# A minibinder against bacterial holo-[acyl-carrier-protein] synthase

The binder covers a largely helical surface of holo-[acyl-carrier-protein] synthase, where nonpolar side chains lie among charged ones, bordered by a strand and a loop. The binder is 66 residues long and meets this surface mainly with its fourth strand, its helix and the adjoining loops.

Target sequence: MILGTGIDIIEINRIRDSYEKLGRNFVEKILLESEIAYCLDHRDPAPQLAARFAAKEAISKAFGSGISDELGWHDIEITKRESGQPEVVLHGKGLELLRKRGASHIHLTLTHAREYAAAMAIVESE

Starting binder sequence: RRRVVAVFDDDDGDDAFVATLYDDDDDGSVKLRFYNLRTGRSWRFPLNDDDNPEEMVYLLYRLLAR

The predicted pose of the binder on its target:
């Protein structure tokens, strides 16, 4: 059963501008170390950073909570399978929220073009 | 304890954002909260001791007000 859906789109230049001004300190507000390492391994990290920002927003919308006391930026980790498919790992209060909602799966897709990054999330129960 | 550090008005839309600093009871850290007065959505961000709160508030507002 689908418990919720979320979608988000963001201009990559919003992320690029903040990253150019504040550097790693900016991305640490939103991303976990594993995510930062992955994104910064790219020649131009801004699309990857923007996609993960959009992903976390989309996931928060799918839970209906937004980014809140129940689900913070660092409670959500975006990882990749060997296939390149993104996966979601919840930590801390995010894991508690997953159980509270009776959710079993979070499906995520993300993409970017020249100017925009977007993500879609589906929260599902059995 | 909360302290208002900025209020933003989106002239093209109906949104107004309030940014506050507060002490997080769970871990004792200082955090920044943005709150959209129209929708009730909020976002929280950690602050380090060497962050410039005014600069951080402005940059994060631009990211959120889209």
């Amino acid at each position: 059963m689908i418990l919720g859906t979320g979608i988000d789109i963001i201009e990559i230049n919003r992320i690029r501008d903040s990253y150019e001004k504040l550097g790693r300190n900016f991305v640490e507000k939103i991303l976990l170390e594993s995510e930062i390492a992955y994104c910064l391994d790219h020649r131009d990290p801004a699309p990857q950073l923007a996609a993960r920002f959009a992903a976390k927003e989309a996931i928060s919308k799918a839970f209906g909570s937004g980014i809140s006391d129940e689900l913070g930026w660092h409670d959500i980790e975006i990882t990749k399978r060997e296939s390149g498919q993104p996966e979601v790992v919840l930590h801390g209060k995010g894991l508690e929220l997953l159980r509270k909602r009776g959710a079993s799966h979070i499906h995520l897709t993300l993409t970017h073009a020249r100017e925009y990054a977007a993500a879609m999330a589906i929260v599902e129960s059995e | 304890r909360r302290r208002v550090v900025a209020v933003f008005d989106d002239d093209d839309g109906d949104d107004a954002f309030v940014a506050t600093l507060y002490d997080d009871d769970d871990d004792g850290s200082v955090k920044l909260r943005f709150y959209n007065l129209r929708t009730g959505r909020s976002w929280r961000f950690p602050l380090n001791d060497d962050d410039n709160p005014e600069e951080m508030v402005y940059l994060l507002y631009r990211l959120l007000a889209r």

All structures and changes in binding described here are computed predictions, with no measurement to confirm them. Each candidate edits the parent sequence, meaning the best binder so far, and is compared with it.

## Leucine 63 to valine

This candidate scores level with the parent sequence, which stays in place. Leu63, on the binder's helix, rests against target Arg14, Ile15, Phe26 and Phe53. Valine keeps the nonpolar character with less reach, but the candidate cannot be placed reliably, so its contacts are unknown.

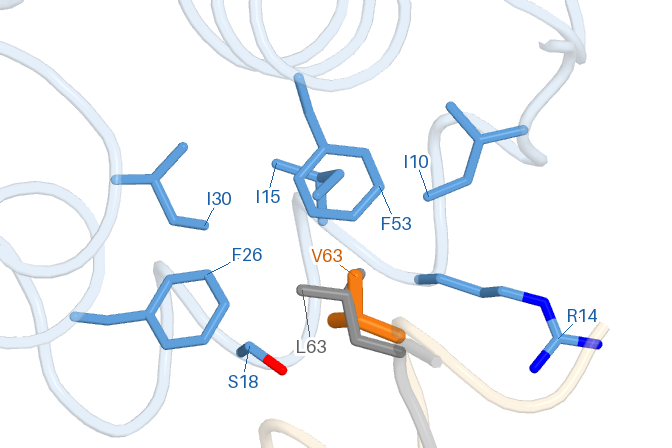
Leucine 63 to valine near target Ile15, Phe26 and Phe53, with the old side chain gray, the new one orange and target residues blue. Here and below, any dashes link polar atoms that lie close in one sampled model; the text goes by what most predictions agree on, which may be fewer bonds.

## Proline 46 to glutamate, leucine 60 to methionine, leucine 64 to histidine

The modelled interface deteriorates. In the parent, strand residue Pro46 lies against target Lys29 and hydrogen-bonds to it through the backbone. On the helix, Leu60 meets target Phe26, while Leu64 grazes target Phe53 and Glu57. More polar side chains may suit these spots poorly, though the new arrangement is uncertain.

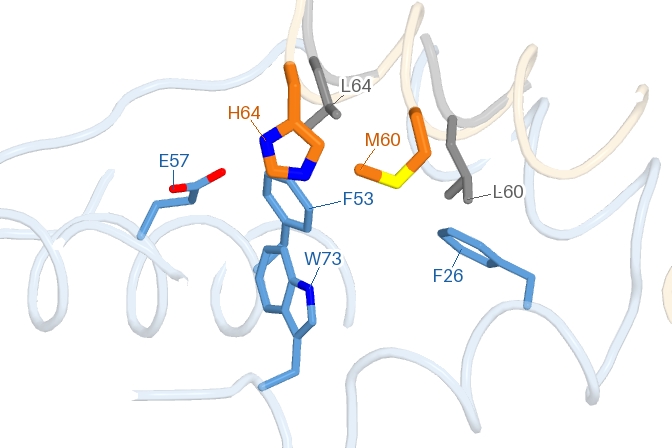
Leucine 64 to histidine and leucine 60 to methionine, with target Phe26, Phe53, Glu57 and Trp73.

## Arginine 41 to glutamine, proline 46 to glutamate, leucine 63 to valine

Together these edits score below the parent sequence, with no dependable placement. Glutamine removes the charge behind strand residue Arg41's salt bridge to target Glu57, but also its likely repulsion from target Lys61. Since Val63 alone is neutral, suspicion falls on the other edits.

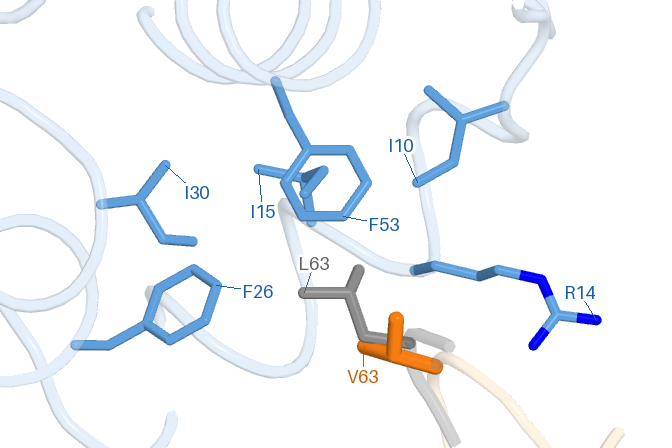
Leucine 63 to valine, overlaid on the parent's pose, with target Ile15, Phe26 and Phe53.

## Leucine 60 to valine, arginine 66 to phenylalanine

The candidate scores below its parent. The binder's terminal Arg66 forms a salt bridge with target Asp8 and lies against target Ile10 and Arg14. Phenylalanine cannot supply that charge, and Val60 may fall short of target Phe26. Neither explanation can be checked, as the binding geometry is unresolved.

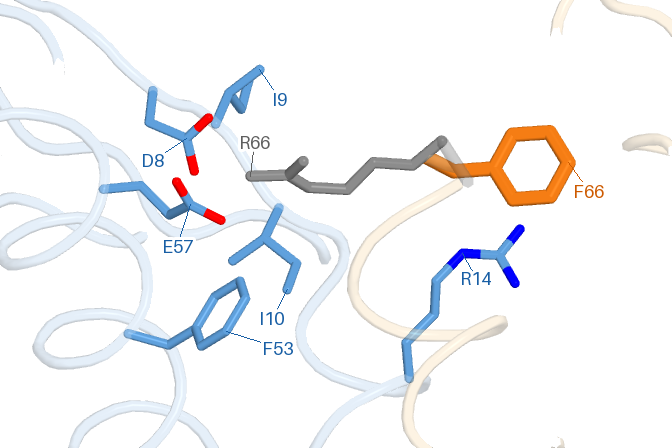
Arginine 66 to phenylalanine, with target Asp8, Ile10 and Arg14.

## Tryptophan 43 to glutamine

The modelled interface improves greatly, and this candidate becomes the parent sequence. Trp43, on the fourth strand, hydrogen-bonds to target Glu57 and leans on target Trp73. Gln43 instead nestles against target Ile67 and Trp73 and hydrogen-bonds to the latter.

Its neighbours adjust as well. Binder Arg41 leaves target Glu57 and Lys61 for Ser68 and the Ser65 backbone, binder Pro46 reaches target His74, and binder Asp26 loses its salt bridge to target Lys93. A slimmer, polar side chain seems to let the strand settle more comfortably.

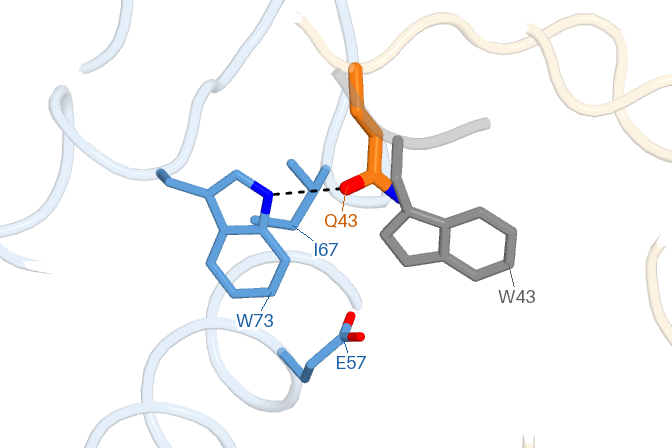
Tryptophan 43 to glutamine, with target Glu57, Ile67 and Trp73.

## Phenylalanine 45 to arginine, glutamate 55 to aspartate, leucine 64 to threonine

This combination scores far below the parent sequence and has no trustworthy pose. Strand residue Phe45 sits against target Lys29, Ile30 and Trp73, where arginine would plausibly bring positive charge into a greasy site beside a lysine. The helix edits may contribute too: Glu55 contacts target Leu22, and Leu64 brushes target Phe53 and Trp73.

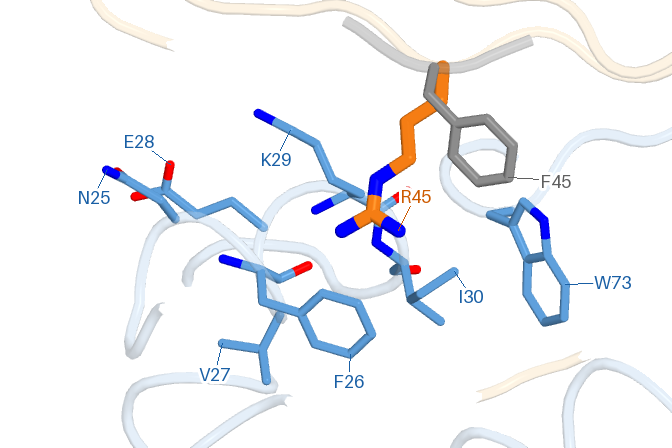
Phenylalanine 45 to arginine, overlaid on the parent's pose, with target Lys29, Ile30 and Trp73.

## Leucine 63 to methionine, arginine 66 to phenylalanine

The modelled interface deteriorates sharply, leaving the binder's position uncertain. In this parent, Leu63 fits among target Ile15, Phe26, Ile30 and Phe53, while Arg66 pairs with target Asp8 and Glu57 and hydrogen-bonds to the Ile9 backbone. Losing those polar links is a likely cost, though flexible methionine may also fit less well.

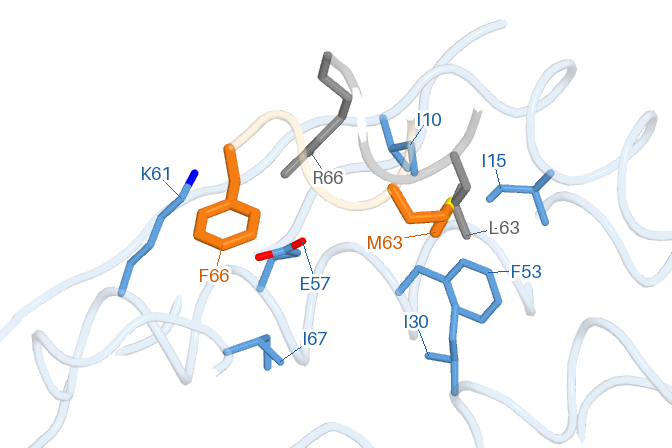
Leucine 63 to methionine and arginine 66 to phenylalanine, with target Ile15, Ile30, Phe53 and Glu57.

## Arginine 62 to histidine, leucine 64 to phenylalanine

These edits score well below the parent. Helix residue Arg62 makes a backbone hydrogen bond to target Arg14 and sits near the like-charged target Lys21. Histidine should ease that repulsion, so the old contacts do not explain the drop. Phe64 might crowd target Phe53 and Trp73, but no reliable structure shows this.

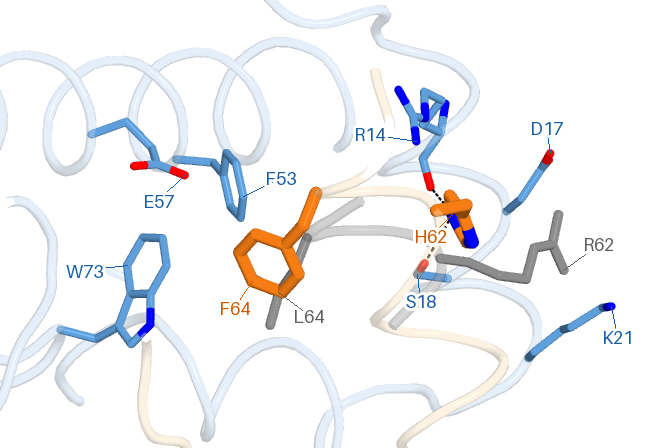
Arginine 62 to histidine and leucine 64 to phenylalanine, with target Arg14, Lys21, Phe53 and Trp73.

## Phenylalanine 45 to tyrosine, alanine 65 to histidine

Again the modelled interface deteriorates greatly, and the pose is unclear. Tyrosine adds a hydroxyl to the ring beside target Ile30 and Trp73. Histidine adds bulk just past the helix, where the Ala65 backbone hydrogen-bonds to target Arg14. Either could upset a close fit.

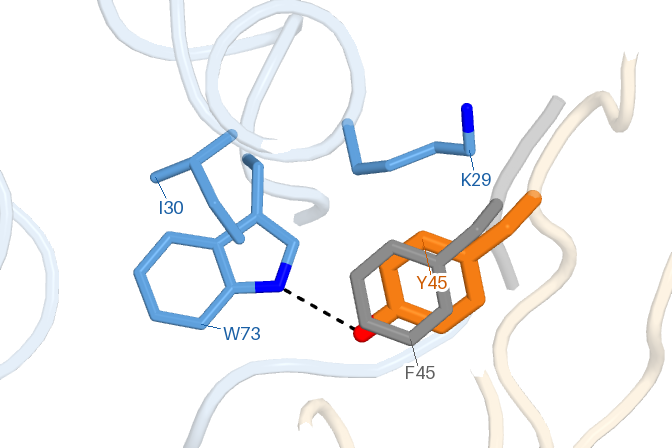
Phenylalanine 45 to tyrosine, with target Lys29, Ile30 and Trp73.

## Arginine 62 to aspartate, arginine 66 to asparagine

The pair scores far below the parent sequence. Asp62 gains a salt bridge to target Arg14, but Asn66 holds no lasting contact, giving up the links to target Asp8, Ile9 and Glu57. Binder Pro46 also slips off target Lys29. The new charge pair apparently cannot make up for these losses.

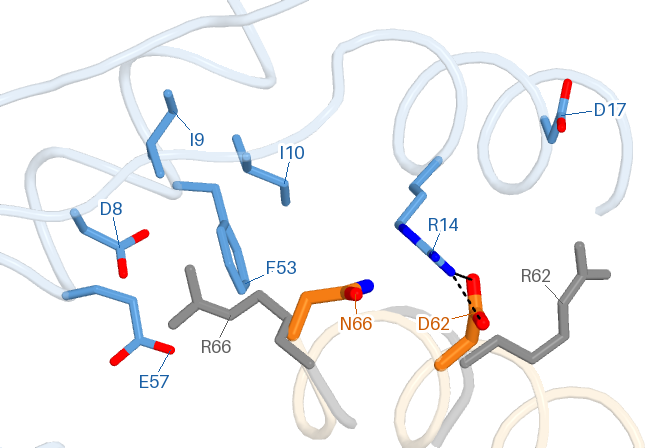
Arginine 66 to asparagine and arginine 62 to aspartate, with target Asp8, Ile9, Arg14 and Glu57.

## Arginine 41 to leucine, leucine 47 to isoleucine, arginine 62 to tyrosine

The modelled interface deteriorates. Leu41 still touches target Ser68 but cannot hydrogen-bond to the Ser65 backbone. Ile47, in a loop, only skims target Lys29, as leucine does, and Tyr62 adds packing against target Arg14. Binder Asn48 and Leu63 lose hydrogen bonds to target Glu28 and Arg14 respectively, so the cost may be spread across the interface.

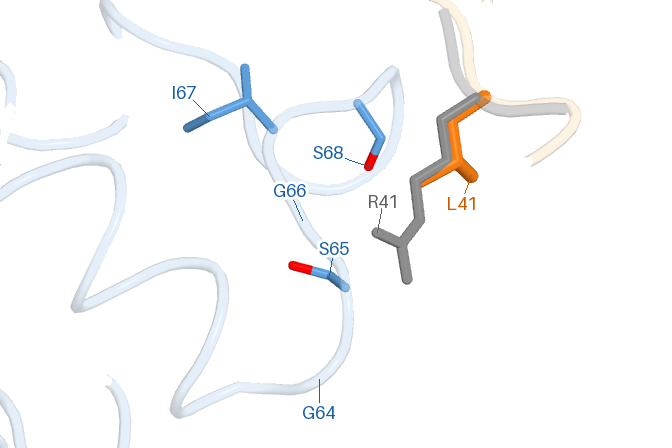
Arginine 41 to leucine, with target Ser65, Gly66, Ile67 and Ser68.

## Aspartate 51 to tyrosine, glutamate 55 to leucine

This candidate falls far below its parent and cannot be positioned with confidence. Loop residue Asp51 forms a salt bridge with target Lys29, which tyrosine cannot reproduce. Leu55 looks chemically suited to target Leu22, making the lost bridge the likelier cause.

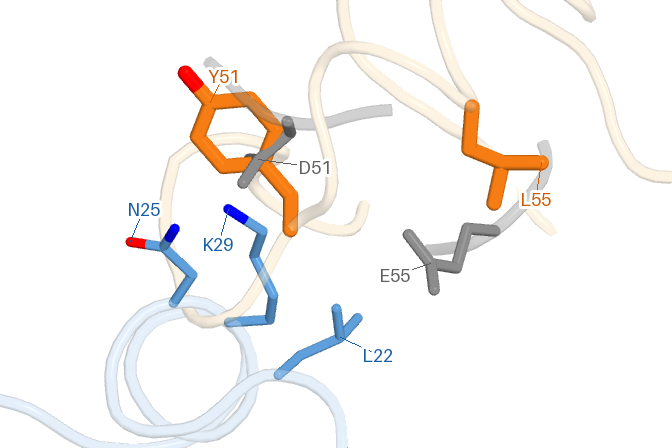
Aspartate 51 to tyrosine and glutamate 55 to leucine, overlaid on the parent's pose, with target Leu22, Asn25 and Lys29.

## Aspartate 25 to glutamate, threonine 39 to lysine

The modelled interface improves, and both edits enter the parent sequence. Neither loop position holds a steady contact with the target before or after. Elsewhere, binder Leu64 settles onto target Trp73, while binder Arg41 loses its bond to target Ser65. The effect appears indirect, and the contacts do not account for it.

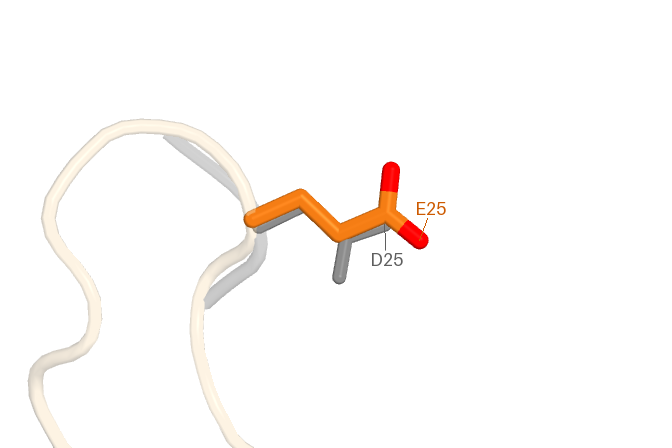
Aspartate 25 to glutamate, with no target residue near enough to draw.

## Valine 18 to glutamate, glutamate 55 to aspartate, leucine 59 to alanine

This candidate scores above the parent sequence and replaces it. Position 18, on the second strand, stays clear of the target. On the helix, Asp55 withdraws to a light touch on target Leu22, and Ala59 gives up target Lys21 and Leu22 while keeping Phe26.

Binder Asp50 and Asp51 gain hydrogen bonds to target Asn25, and binder Arg62 gains a salt bridge to target Asp17, although binder Leu60 leaves target Phe26. Smaller side chains may let the helix reseat, but no single edit can be credited.

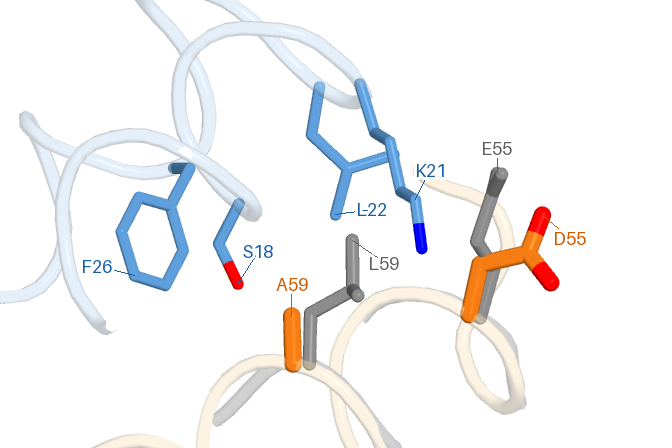
Leucine 59 to alanine and glutamate 55 to aspartate, with target Lys21, Leu22 and Phe26.

## Aspartate 51 to serine

With this single edit, the modelled interface deteriorates sharply. Asp51 engages target Asn25 and Lys29, whereas short, uncharged serine holds neither. Binder Asp50 takes over the bridge to Lys29 and binder Asp55 pairs with target Lys21, yet binder Pro46 and Asn48 lose contacts. A carboxylate at precisely this position seems to keep the loop seated.

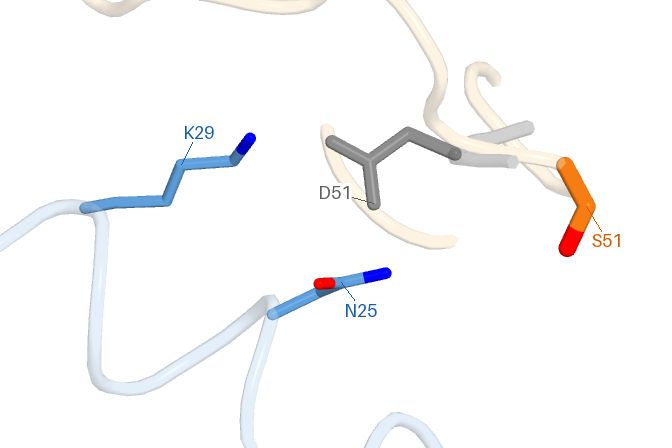
Aspartate 51 to serine, with target Asn25 and Lys29.

## Threonine 20 to valine, arginine 44 to threonine

The candidate scores far below the parent sequence. Position 20, on the second strand, has no stable target contact either way, but Thr44 abandons the salt bridge from Arg44 to target Asp69. Although binder Arg33 picks up that partner, binder Gln43 and Pro46 lose packing, suggesting that Arg44 helps hold the fourth strand down.

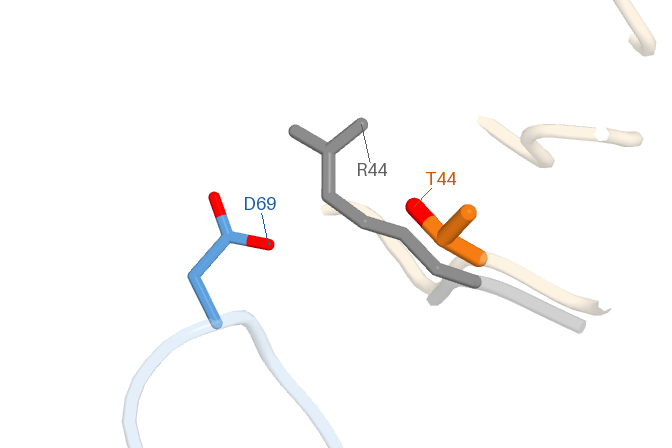
Arginine 44 to threonine, with target Asp69.

## Arginine 2 to glutamate, aspartate 14 to glycine, arginine 38 to valine

The modelled interface deteriorates. None of these positions, on the first strand and in loops, engages the target consistently before or after. Even so, binder Arg62 loses target Asp17, and binder Leu64 loses target Phe53 and Trp73. Altered overall charge or flexibility could be responsible, but the contacts leave the cause open.

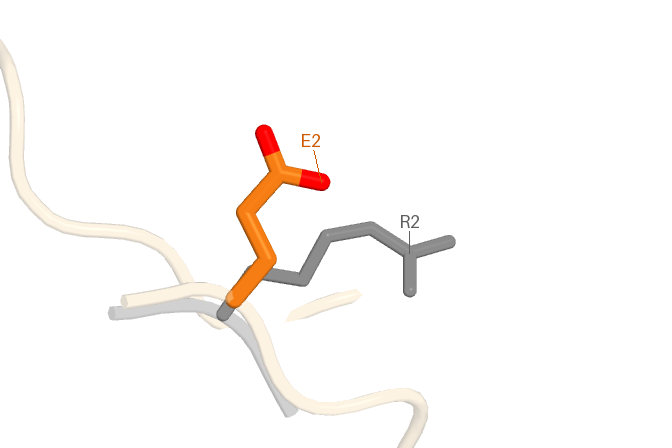
Arginine 2 to glutamate, with no target residue near enough to draw.

## The resulting design and what the target favors

The best design carries six edits: valine 18 to glutamate, aspartate 25 to glutamate, threonine 39 to lysine, tryptophan 43 to glutamine, glutamate 55 to aspartate and leucine 59 to alanine. It scores far above the start, and its interface is predicted with confidence.

Final binder sequence: RRRVVAVFDDDDGDDAFEATLYDDEDDGSVKLRFYNLRKGRSQRFPLNDDDNPEDMVYALYRLLAR

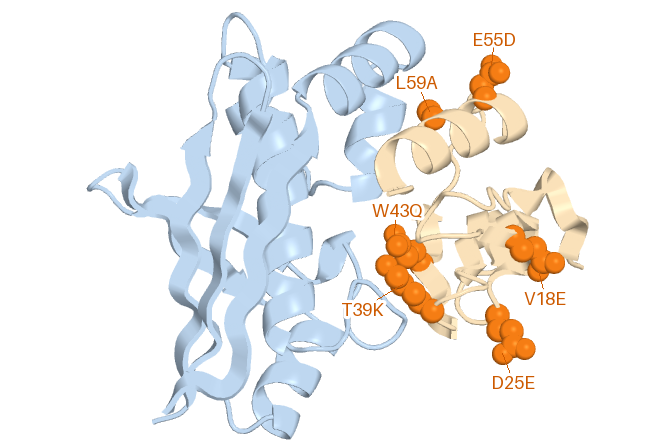
The final complex, with the target pale blue, the binder pale orange and side chains that differ from the start as orange spheres.

The predictions favor a nonpolar centre ringed by well-placed polar groups. Binder Phe45, Met56, Leu63 and Leu64 cover the target patch formed by Leu22, Phe26, Ile30, Phe53 and Trp73. Beside target Trp73, glutamine at position 43 is strongly preferred to tryptophan. Small side chains at 55 and 59 fit well, though they are only tested in combination.

At the rim, the clearest preference is for aspartate at 51, facing target Asn25 and Lys29. Combined edits also point to arginine at 44 for target Asp69 and arginine at 66 for target Asp8. The predictions argue against removing these charges, even when another salt bridge appears nearby, and more tentatively against polar groups at 45 or replacing Pro46 with glutamate.